Researcher: The site on YunG, a protein from Bacillus, poses a mixed chemical problem. Greasy residues such as Ile45, Leu113 and Phe117 sit among charges of both signs, Glu44 on one side and Lys106 and Lys114 on the other, nearly all on helices. A binder has to cover the grease without stranding a charge. The sequences, each numbered straight along the chain, are these.
Target, YunG: MDNVKKKQIYDMLIKSWSIETSLKWTSENPAKGQCGVTALVVQEIYGGKIKKMKVGEVWHFYNFIGGQRVDFTETQFNEKLKYMGVESNREEAFADTAEKQYGILKEKITKELKLSFDS
Starting binder, a nanobody: QVQLVESGGGLVQAGGSLRLSCAASGRTSGFNQMGWFRQAPGKEREFVAAISLIDGSTYYADSVKGRFTISRDNAKNTVYLQMNSLKPEDTAVYYCAASIYAIIMTSPSDYDYWGQGTQVTVSS

Structure prediction before any mutation:
Amino acid sequence: MDNVKKKQIYDMLIKSWSIETSLKWTSENPAKGQCGVTALVVQEIYGGKIKKMKVGEVWHFYNFIGGQRVDFTETQFNEKLKYMGVESNREEAFADTAEKQYGILKEKITKELKLSFDS
Amino acid sequence: QVQLVESGGGLVQAGGSLRLSCAASGRTSGFNQMGWFRQAPGKEREFVAAISLIDGSTYYADSVKGRFTISRDNAKNTVYLQMNSLKPEDTAVYYCAASIYAIIMTSPSDYDYWGQGTQVTVSS
């Protein structure tokens, strides 16, 4: 996944992340608490693997696509992460997110993608 | 706007071969898999094969494994279905479909764009 595509996806995520997709959302930190829901939606659309790592006392979920780390929610953290992630899966990421939050993000991202197809 | 156009259907004897093509046009950069479905008279539309446009992985219905091969041509935005060892029960209208999802989907409801279909008839 090249940097142009990553920026396009991130721009859609920024538009779509809200209090409805994470109770920790703020305008100053829109990615806060979005890692599980984002990893799930990104994997569903773009494939690849889900990975996880500990950040403090909680699991942080992100994507691994085409042999590359893809972490759209790393911007929620004040410091650069030292990635020491392990394999994860959709079941573990779902356990870290509410089904309603996932459904809302999926719907918003899917709508944005279909609009760009039809334009 | 995305358009899918199938070609290559026709009449063939049992044991024969056909190659279907699906040409995609329009804003094709946003869909991440293409697949083939078929529908025989009086039956539900059923999954045949799919290919991820992200990593090239392929999936086949059990009824066609070993006989059918899905492939793609990146230069032409075209997907092919090579059908070998055809049987009368393969007779159907074959539909090309595309999805925004890279994870292989076997349900028609997970595919967003559809071609008009091409008839394949296998005589005994």

Modeller: One caution applies throughout. Structures and outcomes alike are computed: a structure prediction model's confidence in the interface stands in for the effect of each mutation, and nothing here is measured. Whether any of these designs really binds is unknown.

Researcher: Then take the starting design as the current lead. Its Asn32, in CDR1, hydrogen-bonds through its side chain to the backbone of the target's Ile45. Its Tyr113, in CDR3, packs on the target's Phe117 and hydrogen-bonds to Asp118. Is binding better after p.Asn32Trp/p.Tyr113Glu, or not?

Modeller: Not. It's predicted to be worse, and the lead stays as it is. The model can't place the interface dependably, so there are no new contacts to read. One plausible reason is that Glu113 brings a negative charge towards Asp118 in place of an aromatic ring, but the two mutations aren't separated.

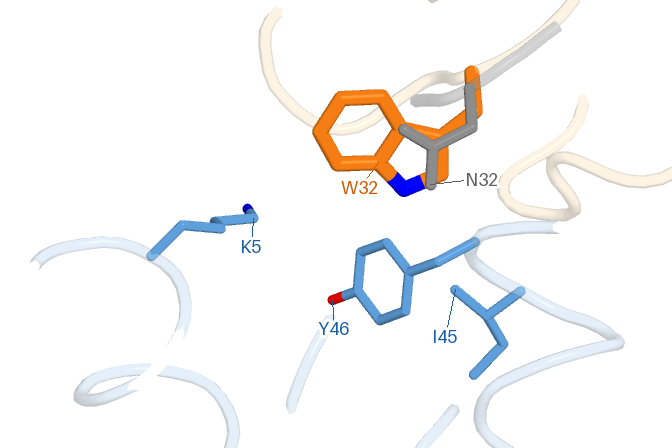
Binder mutation p.Asn32Trp near the target's Lys5, Ile45 and Tyr46, with the old side chain gray, the new one orange and the target blue. Each close-up shows one of several predicted models, with close polar atoms joined by dashes; the description keeps to bonds found in a majority of the models.

Researcher: Next, two CDR3 positions. Tyr101 packs on the target's Glu44, Ile45 and Lys106, while Asp112 forms a salt bridge with Lys114. Does the p.Tyr101Phe/p.Asp112Trp variant represent an improvement in binding to the target?

Modeller: Yes, a predicted improvement, and both mutations carry forward. Phe101 keeps all three of Tyr101's contacts. Trp112 gives up the salt bridge but spreads over the target's Thr110, Leu113, Lys114 and Phe117. The likely gain is a broad aromatic surface on a largely greasy patch, though the pair is only tested together. It outweighs some losses in CDR1, including Asn32's hydrogen bond.

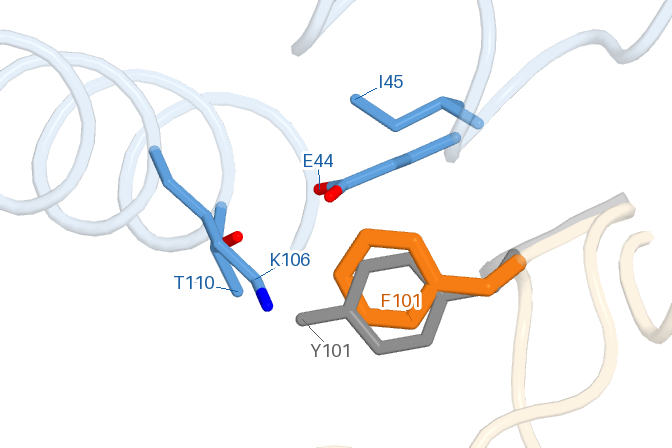
Binder mutation p.Tyr101Phe beside the target's Glu44, Ile45, Lys106 and Thr110.

Researcher: I only have budget for variants that improve binding. Ala102 pairs backbone to backbone with the target's Glu44 and Ile45 and touches Tyr46; Trp112 covers the patch you just described. Does p.Ala102Arg/p.Trp112Tyr qualify?

Modeller: It doesn't; predicted binding goes down, and by a lot. The lead is unchanged. No trustworthy pose comes out, so the contacts can't say which mutation does the harm. A long, charged Arg102 may simply be too bulky where a small alanine sits close to the target.

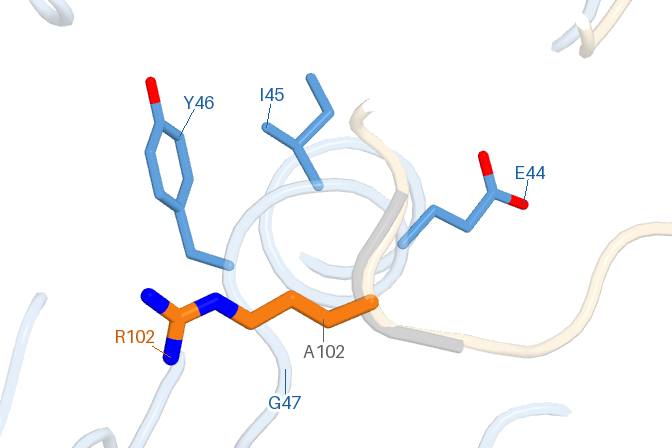
Binder mutation p.Ala102Arg near the target's Glu44, Ile45, Tyr46 and Gly47.

Researcher: Back to CDR1, where Gly30 only grazes the target's Phe117. Phe101 still packs on Glu44, Ile45 and Lys106. Is binding better after p.Gly30Ser/p.Phe101Trp, or not?

Modeller: Not better; it's predicted to be about the same, so the lead stands. Ser30 now packs on the target's Phe117, and Trp101 keeps the old contacts and adds Leu113. Against that, Phe31 lets go of Phe117 and Arg27 loses a hydrogen bond to the backbone of Ser119. Gains and losses may roughly cancel.

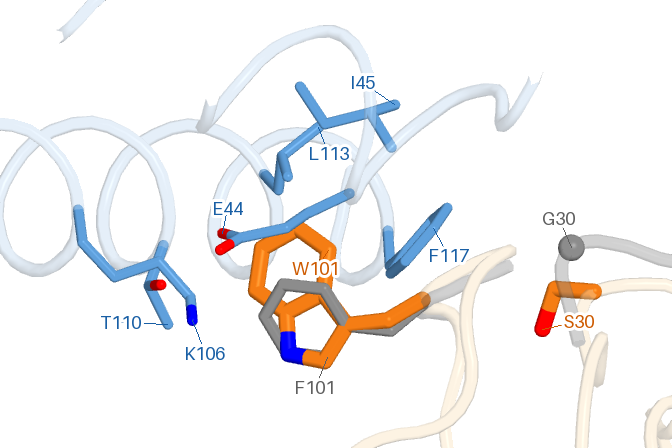
Binder mutations p.Gly30Ser and p.Phe101Trp around the target's Glu44, Ile45, Lys106, Thr110, Leu113 and Phe117.

Researcher: Ile103 packs on the target's Gln43 and Glu44 and pairs with Glu44 backbone to backbone. Met105, also in CDR3, has only a slight touch on Lys106. Does the p.Ile103Thr/p.Met105Arg variant represent an improvement?

Modeller: No; predicted binding is neither clearly better nor worse, and the lead is kept. Arg105 gains a salt bridge with the target's Glu44, but it also sits near Lys106, which has the same charge. Thr103 is smaller and loses its hold on Gln43. The new attraction may be paid for by those costs.

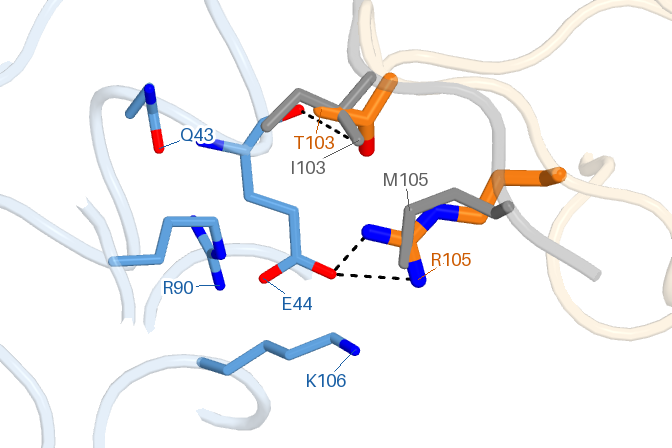
Binder mutations p.Ile103Thr and p.Met105Arg near the target's Gln43, Glu44, Arg90 and Lys106.

Researcher: Arg27, in CDR1, reaches the backbone of the target's Phe117 and Ser119 with side-chain hydrogen bonds. Phe101 is as before. Does p.Arg27Ile/p.Phe101Lys qualify for my budget?

Modeller: It doesn't. Predicted binding falls a long way, and the lead stays. The pose is too uncertain to read. Ile27 can't make Arg27's hydrogen bonds, and Lys101 would put a positive charge near the target's Lys106, so either mutation could contribute.

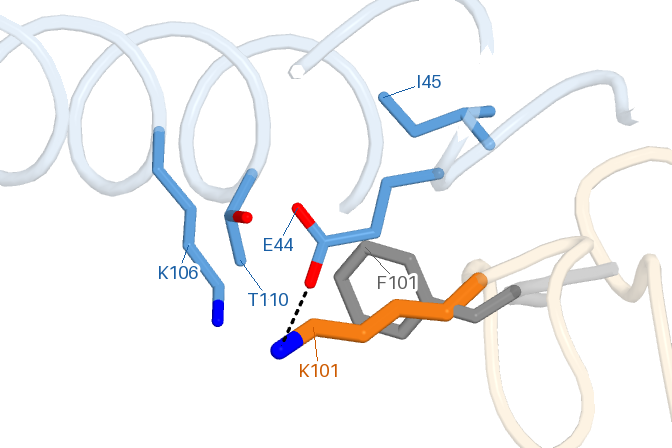
Binder mutation p.Phe101Lys beside the target's Glu44, Ile45, Lys106 and Thr110.

Researcher: Now Met105, with its slight touch on Lys106, and Tyr113, which packs on the target's Phe117 and hydrogen-bonds to Asp118. Is binding better after p.Met105Gln/p.Tyr113Lys?

Modeller: Not better; the prediction is essentially flat, and the lead holds. Gln105 only brushes Glu44 and Lys106, and Lys113 drops Phe117 and merely grazes Asp118. Elsewhere, Asn32 regains its hydrogen bond to the backbone of Ile45 and Ile100 picks up Thr110, which may offset the loss.

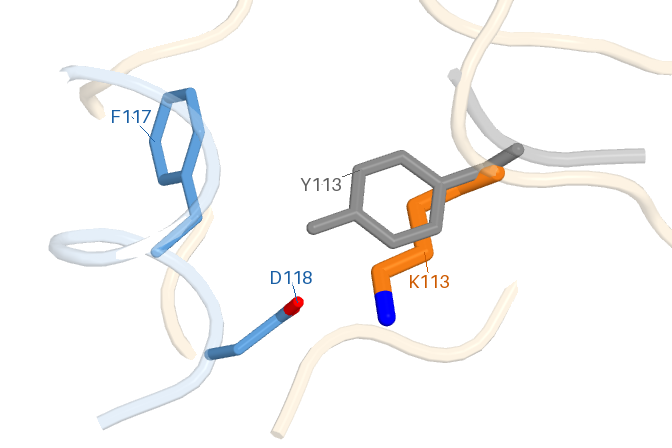
Binder mutation p.Tyr113Lys near the target's Phe117 and Asp118.

Researcher: Phe31 in CDR1 packs on the target's Phe117, and Trp112 lies across Thr110, Leu113, Lys114 and Phe117. Does p.Phe31Val/p.Trp112Glu represent an improvement?

Modeller: No, a predicted regression, so neither mutation is kept. There is no reliable pose to compare. Both replacements remove an aromatic ring from the greasy patch, and Glu112's possible attraction to the target's Lys114 evidently doesn't make up for that.

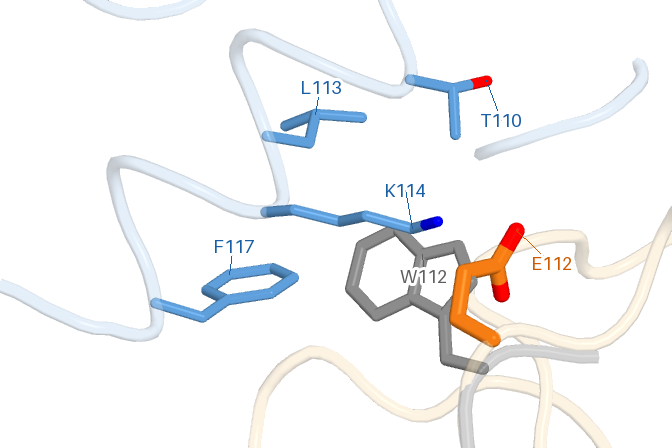
Binder mutation p.Trp112Glu beside the target's Thr110, Leu113, Lys114 and Phe117.

Researcher: Gly30 grazes Phe117, and Asp110 in CDR3 holds a salt bridge with the target's Lys106. Would p.Gly30Glu/p.Asp110Glu earn a place in the budget?

Modeller: It wouldn't; predicted binding is flat, and the lead is untouched. Glu30 finds a salt bridge with the target's Lys5 and packs on Phe117, but Glu110 loses the one with Lys106, and Phe31 comes off Phe117. One salt bridge is probably being traded for another.

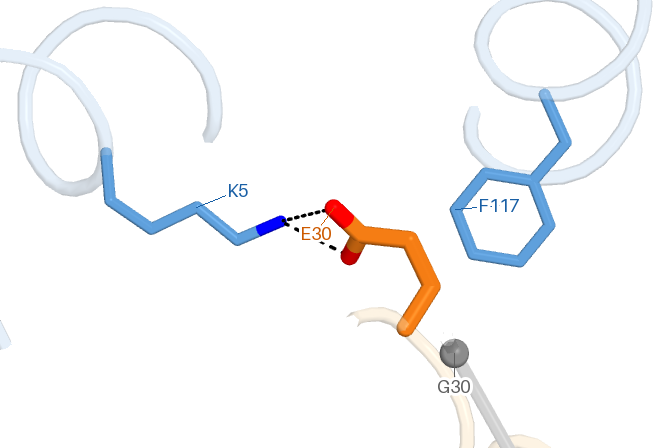
Binder mutation p.Gly30Glu near the target's Lys5 and Phe117.

Researcher: The same glycine again, together with Phe101 on its Glu44, Ile45 and Lys106 surface. Is binding better after p.Gly30Asp/p.Phe101Glu, or not?

Modeller: Not. It's predicted to be far worse, and the lead stays. The interface isn't placed with any confidence. Glu101 would set a negative charge close to the target's Glu44 and give up the aromatic surface, which is a likely reason, though Asp30 can't be cleared.

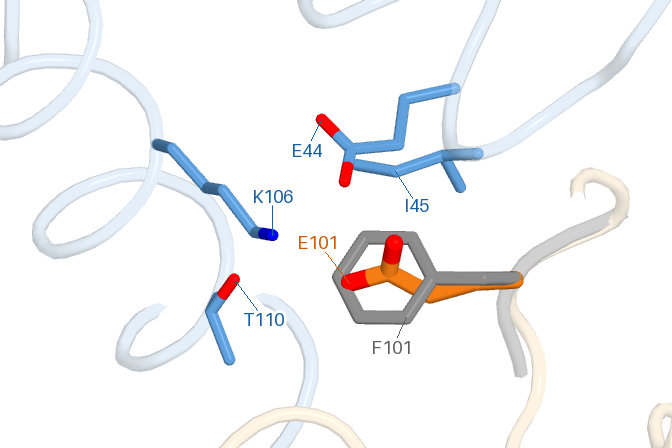
Binder mutation p.Phe101Glu beside the target's Glu44, Ile45, Lys106 and Thr110.

Researcher: Gly30 once more, with Ile103, which packs on the target's Gln43 and Glu44 and keeps its backbone pairing with Glu44. Does the p.Gly30Ile/p.Ile103Met variant represent an improvement?

Modeller: Yes, and a large one by prediction. Both mutations join the lead. Ile30 now packs on the target's Phe117. Met103 keeps the backbone pairing and its contact with Glu44, and exchanges Gln43 for Arg90. Added greasy surface against Phe117 is a reasonable explanation, but the two mutations arrive together and the credit can't be divided.

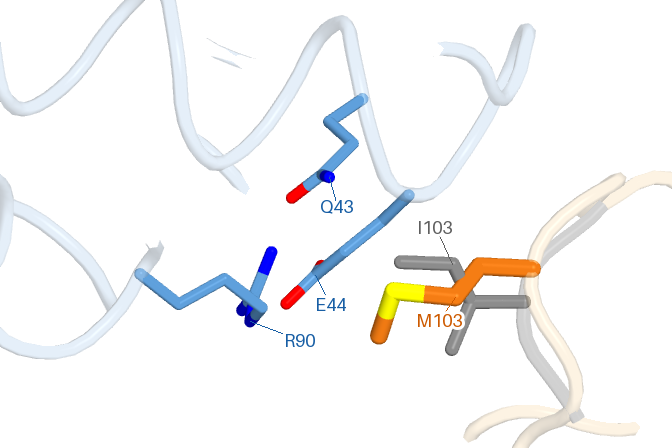
Binder mutation p.Ile103Met near the target's Gln43, Glu44 and Arg90.

Researcher: Away from the contacts, then. Ile54 in CDR2 and Pro108 in CDR3 have no steady contact with the target. Does p.Ile54Val/p.Pro108Leu qualify?

Modeller: It doesn't; predicted binding goes down, and the lead is retained. Neither new residue contacts the target steadily, and Asn32 even regains its hydrogen bond to the backbone of Ile45. The contacts don't explain this result.

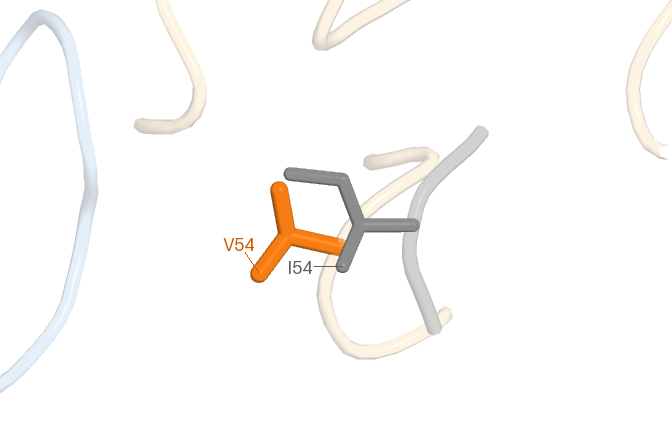
Binder mutation p.Ile54Val, with no target residue close enough to be drawn.

Researcher: Ile30 now packs on the target's Phe117, and Phe101 holds Glu44, Ile45 and Lys106. Is binding better after p.Ile30Phe/p.Phe101Asp?

Modeller: No, much worse by prediction, so both residues stay as they are in the lead. Again the pose is unreliable. Asp101 is small and negative, loses the aromatic surface and would face the target's Glu44, so it is a likely culprit. Phe30 isn't tested separately.

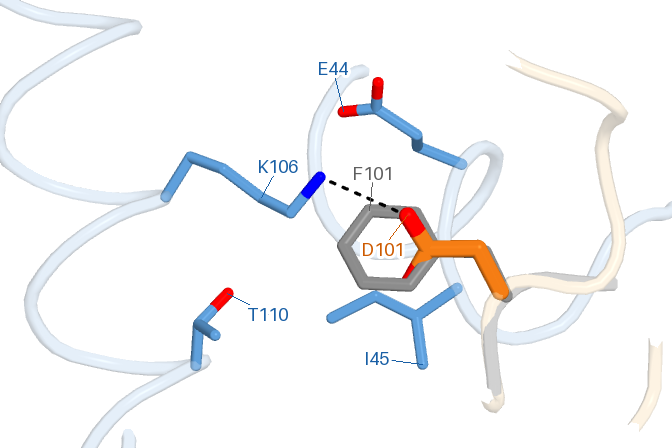
Binder mutation p.Phe101Asp beside the target's Glu44, Ile45, Lys106 and Thr110.

Researcher: Ile100 in CDR3 packs on the target's Phe117, and Met103 touches Glu44 and Arg90. Does p.Ile100Val/p.Met103Lys represent an improvement in binding?

Modeller: No, a large predicted regression, and the lead is unchanged. Oddly, the contacts barely move: Val100 still packs on Phe117, and Lys103 keeps both Glu44 and Arg90. What's new is a positive charge close to Arg90's own, which may be part of the cost. It seems a modest cause for so big a drop.

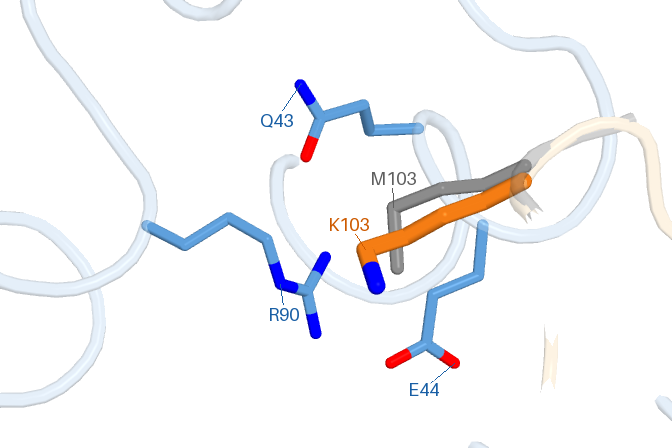
Binder mutation p.Met103Lys near the target's Gln43, Glu44 and Arg90.

Researcher: Arg27 now packs on the target's Phe117 and hydrogen-bonds to its backbone. Ala102 has its backbone pairing with Glu44 and Ile45, plus Tyr46. Does p.Arg27Lys/p.Ala102Trp qualify?

Modeller: It doesn't; predicted binding goes down, and the lead remains. Trp102 keeps the pairing and adds the target's Gly47, so extra contact there doesn't rescue the variant. Lys27 only skims Phe117 and loses the hydrogen bond, which may be the larger part of it.

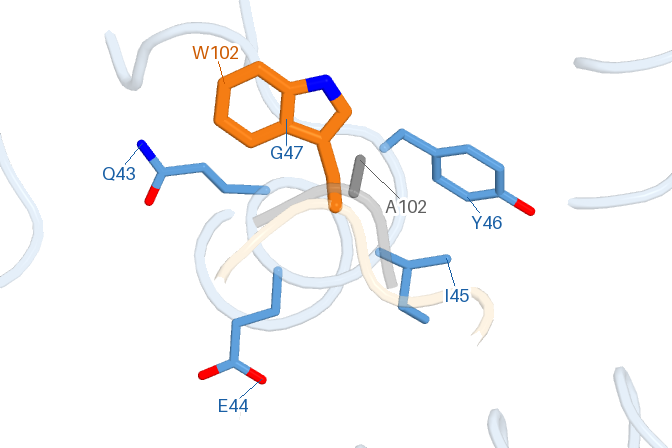
Binder mutation p.Ala102Trp near the target's Gln43, Glu44, Ile45, Tyr46 and Gly47.

Researcher: In this lead Met105 packs on the target's Glu44, while Tyr113 no longer has a steady contact. Is binding better after p.Met105Lys/p.Tyr113Val, or not?

Modeller: Better, yes, and by a wide margin in the prediction. Both mutations are carried forward. Lys105 adds a salt bridge with the target's Glu44, despite sitting near Lys106, and Val113 packs on Phe117. A matched charge plus a greasy contact fits the gain. Still, Arg105 made the same kind of salt bridge earlier without a benefit, so that bridge alone may not be enough.

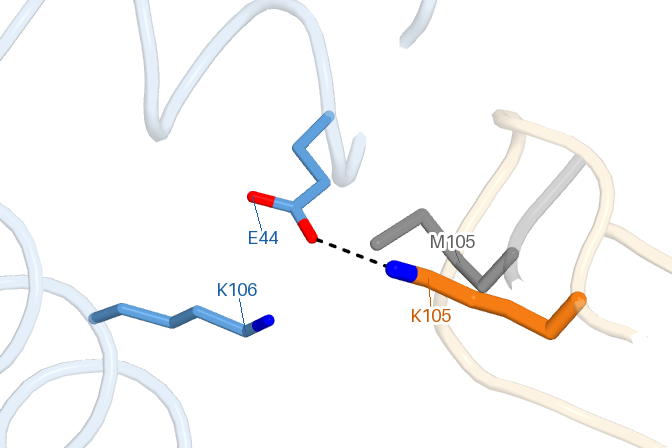
Binder mutation p.Met105Lys beside the target's Glu44 and Lys106.

Researcher: Ile100 now only skims the target's Ile45, Thr110 and Leu113, next to Phe101 on Glu44, Ile45 and Lys106. Does p.Ile100Lys/p.Phe101Leu represent an improvement?

Modeller: No, predicted binding is far worse, and the lead stands. Lys100 packs on the target's Phe117, but Leu101 keeps only Ile45, and Asn32 and Ile30 lose contacts too. Leucine is greasy but not aromatic, so a smaller, ringless side chain probably covers this spot less well.

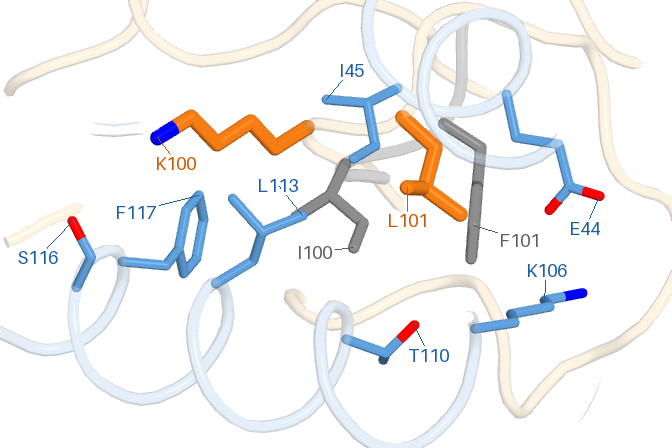
Binder mutations p.Ile100Lys and p.Phe101Leu around the target's Glu44, Ile45, Lys106, Thr110, Leu113, Ser116 and Phe117.

Researcher: Ile54 lightly touches the target's Tyr46, and Lys105 has its salt bridge with Glu44. Would p.Ile54Gly/p.Lys105Asp be worth the budget?

Modeller: It wouldn't; the predicted loss is large, and the lead is kept. Neither Gly54 nor Asp105 has a steady contact. Asp105 swaps an attraction to the target's Glu44 for a repulsion, which is the likeliest reason.

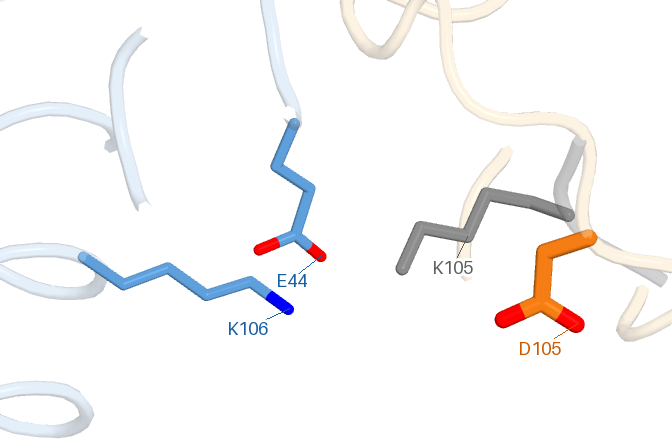
Binder mutation p.Lys105Asp beside the target's Glu44 and Lys106.

Researcher: So which design is the overall best, and what does it carry?

Modeller: The current lead, predicted to be far better than the start. It carries p.Gly30Ile/p.Tyr101Phe/p.Ile103Met/p.Met105Lys/p.Asp112Trp/p.Tyr113Val.
Final binder: QVQLVESGGGLVQAGGSLRLSCAASGRTSIFNQMGWFRQAPGKEREFVAAISLIDGSTYYADSVKGRFTISRDNAKNTVYLQMNSLKPEDTAVYYCAASIFAMIKTSPSDYWVWGQGTQVTVSS

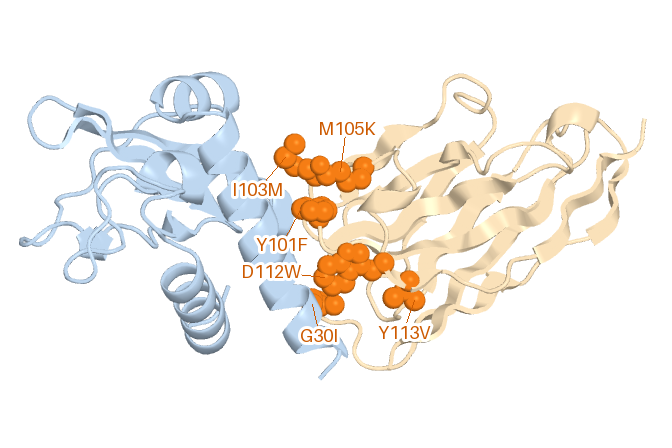
The whole final complex, with the target pale blue, the binder pale orange and the side chains that differ from the start shown as orange spheres.

Researcher: What does this target want from a binder, then?

Modeller: The predictions favor a greasy cover over the target's Phe117 and Leu113, edged by well-placed polar groups. Trp112 and Ile30 supply much of that cover, with Phe31 and Val113 on Phe117. At 112, tyrosine and glutamate both appear in losing pairs. At 30, serine and glutamate are neutral, while aspartate and phenylalanine appear only alongside a charged residue at 101, so they remain unsettled.

Position 101 wants an aromatic ring against Glu44, Ile45 and Lys106. Phenylalanine serves, and tryptophan looks equivalent; lysine, glutamate, aspartate and leucine all come with large predicted losses, though never tested alone.

Researcher: And the polar edge?

Modeller: Position 105 favors lysine facing the target's Glu44, and aspartate there is best avoided. Arginine and glutamine are neutral in their pairs. Arg27 is worth keeping for its hydrogen bonds to the target's backbone, since isoleucine and lysine both feature in worse variants. Ala102 is best left small, its backbone pairing with Glu44 and Ile45, as arginine and tryptophan both accompany losses. At 103, methionine suits the space by Glu44 and Arg90, whereas lysine is a risk beside that arginine. Because every trial changes two residues at once, these are leanings to test singly, and only an experiment can show whether the design binds.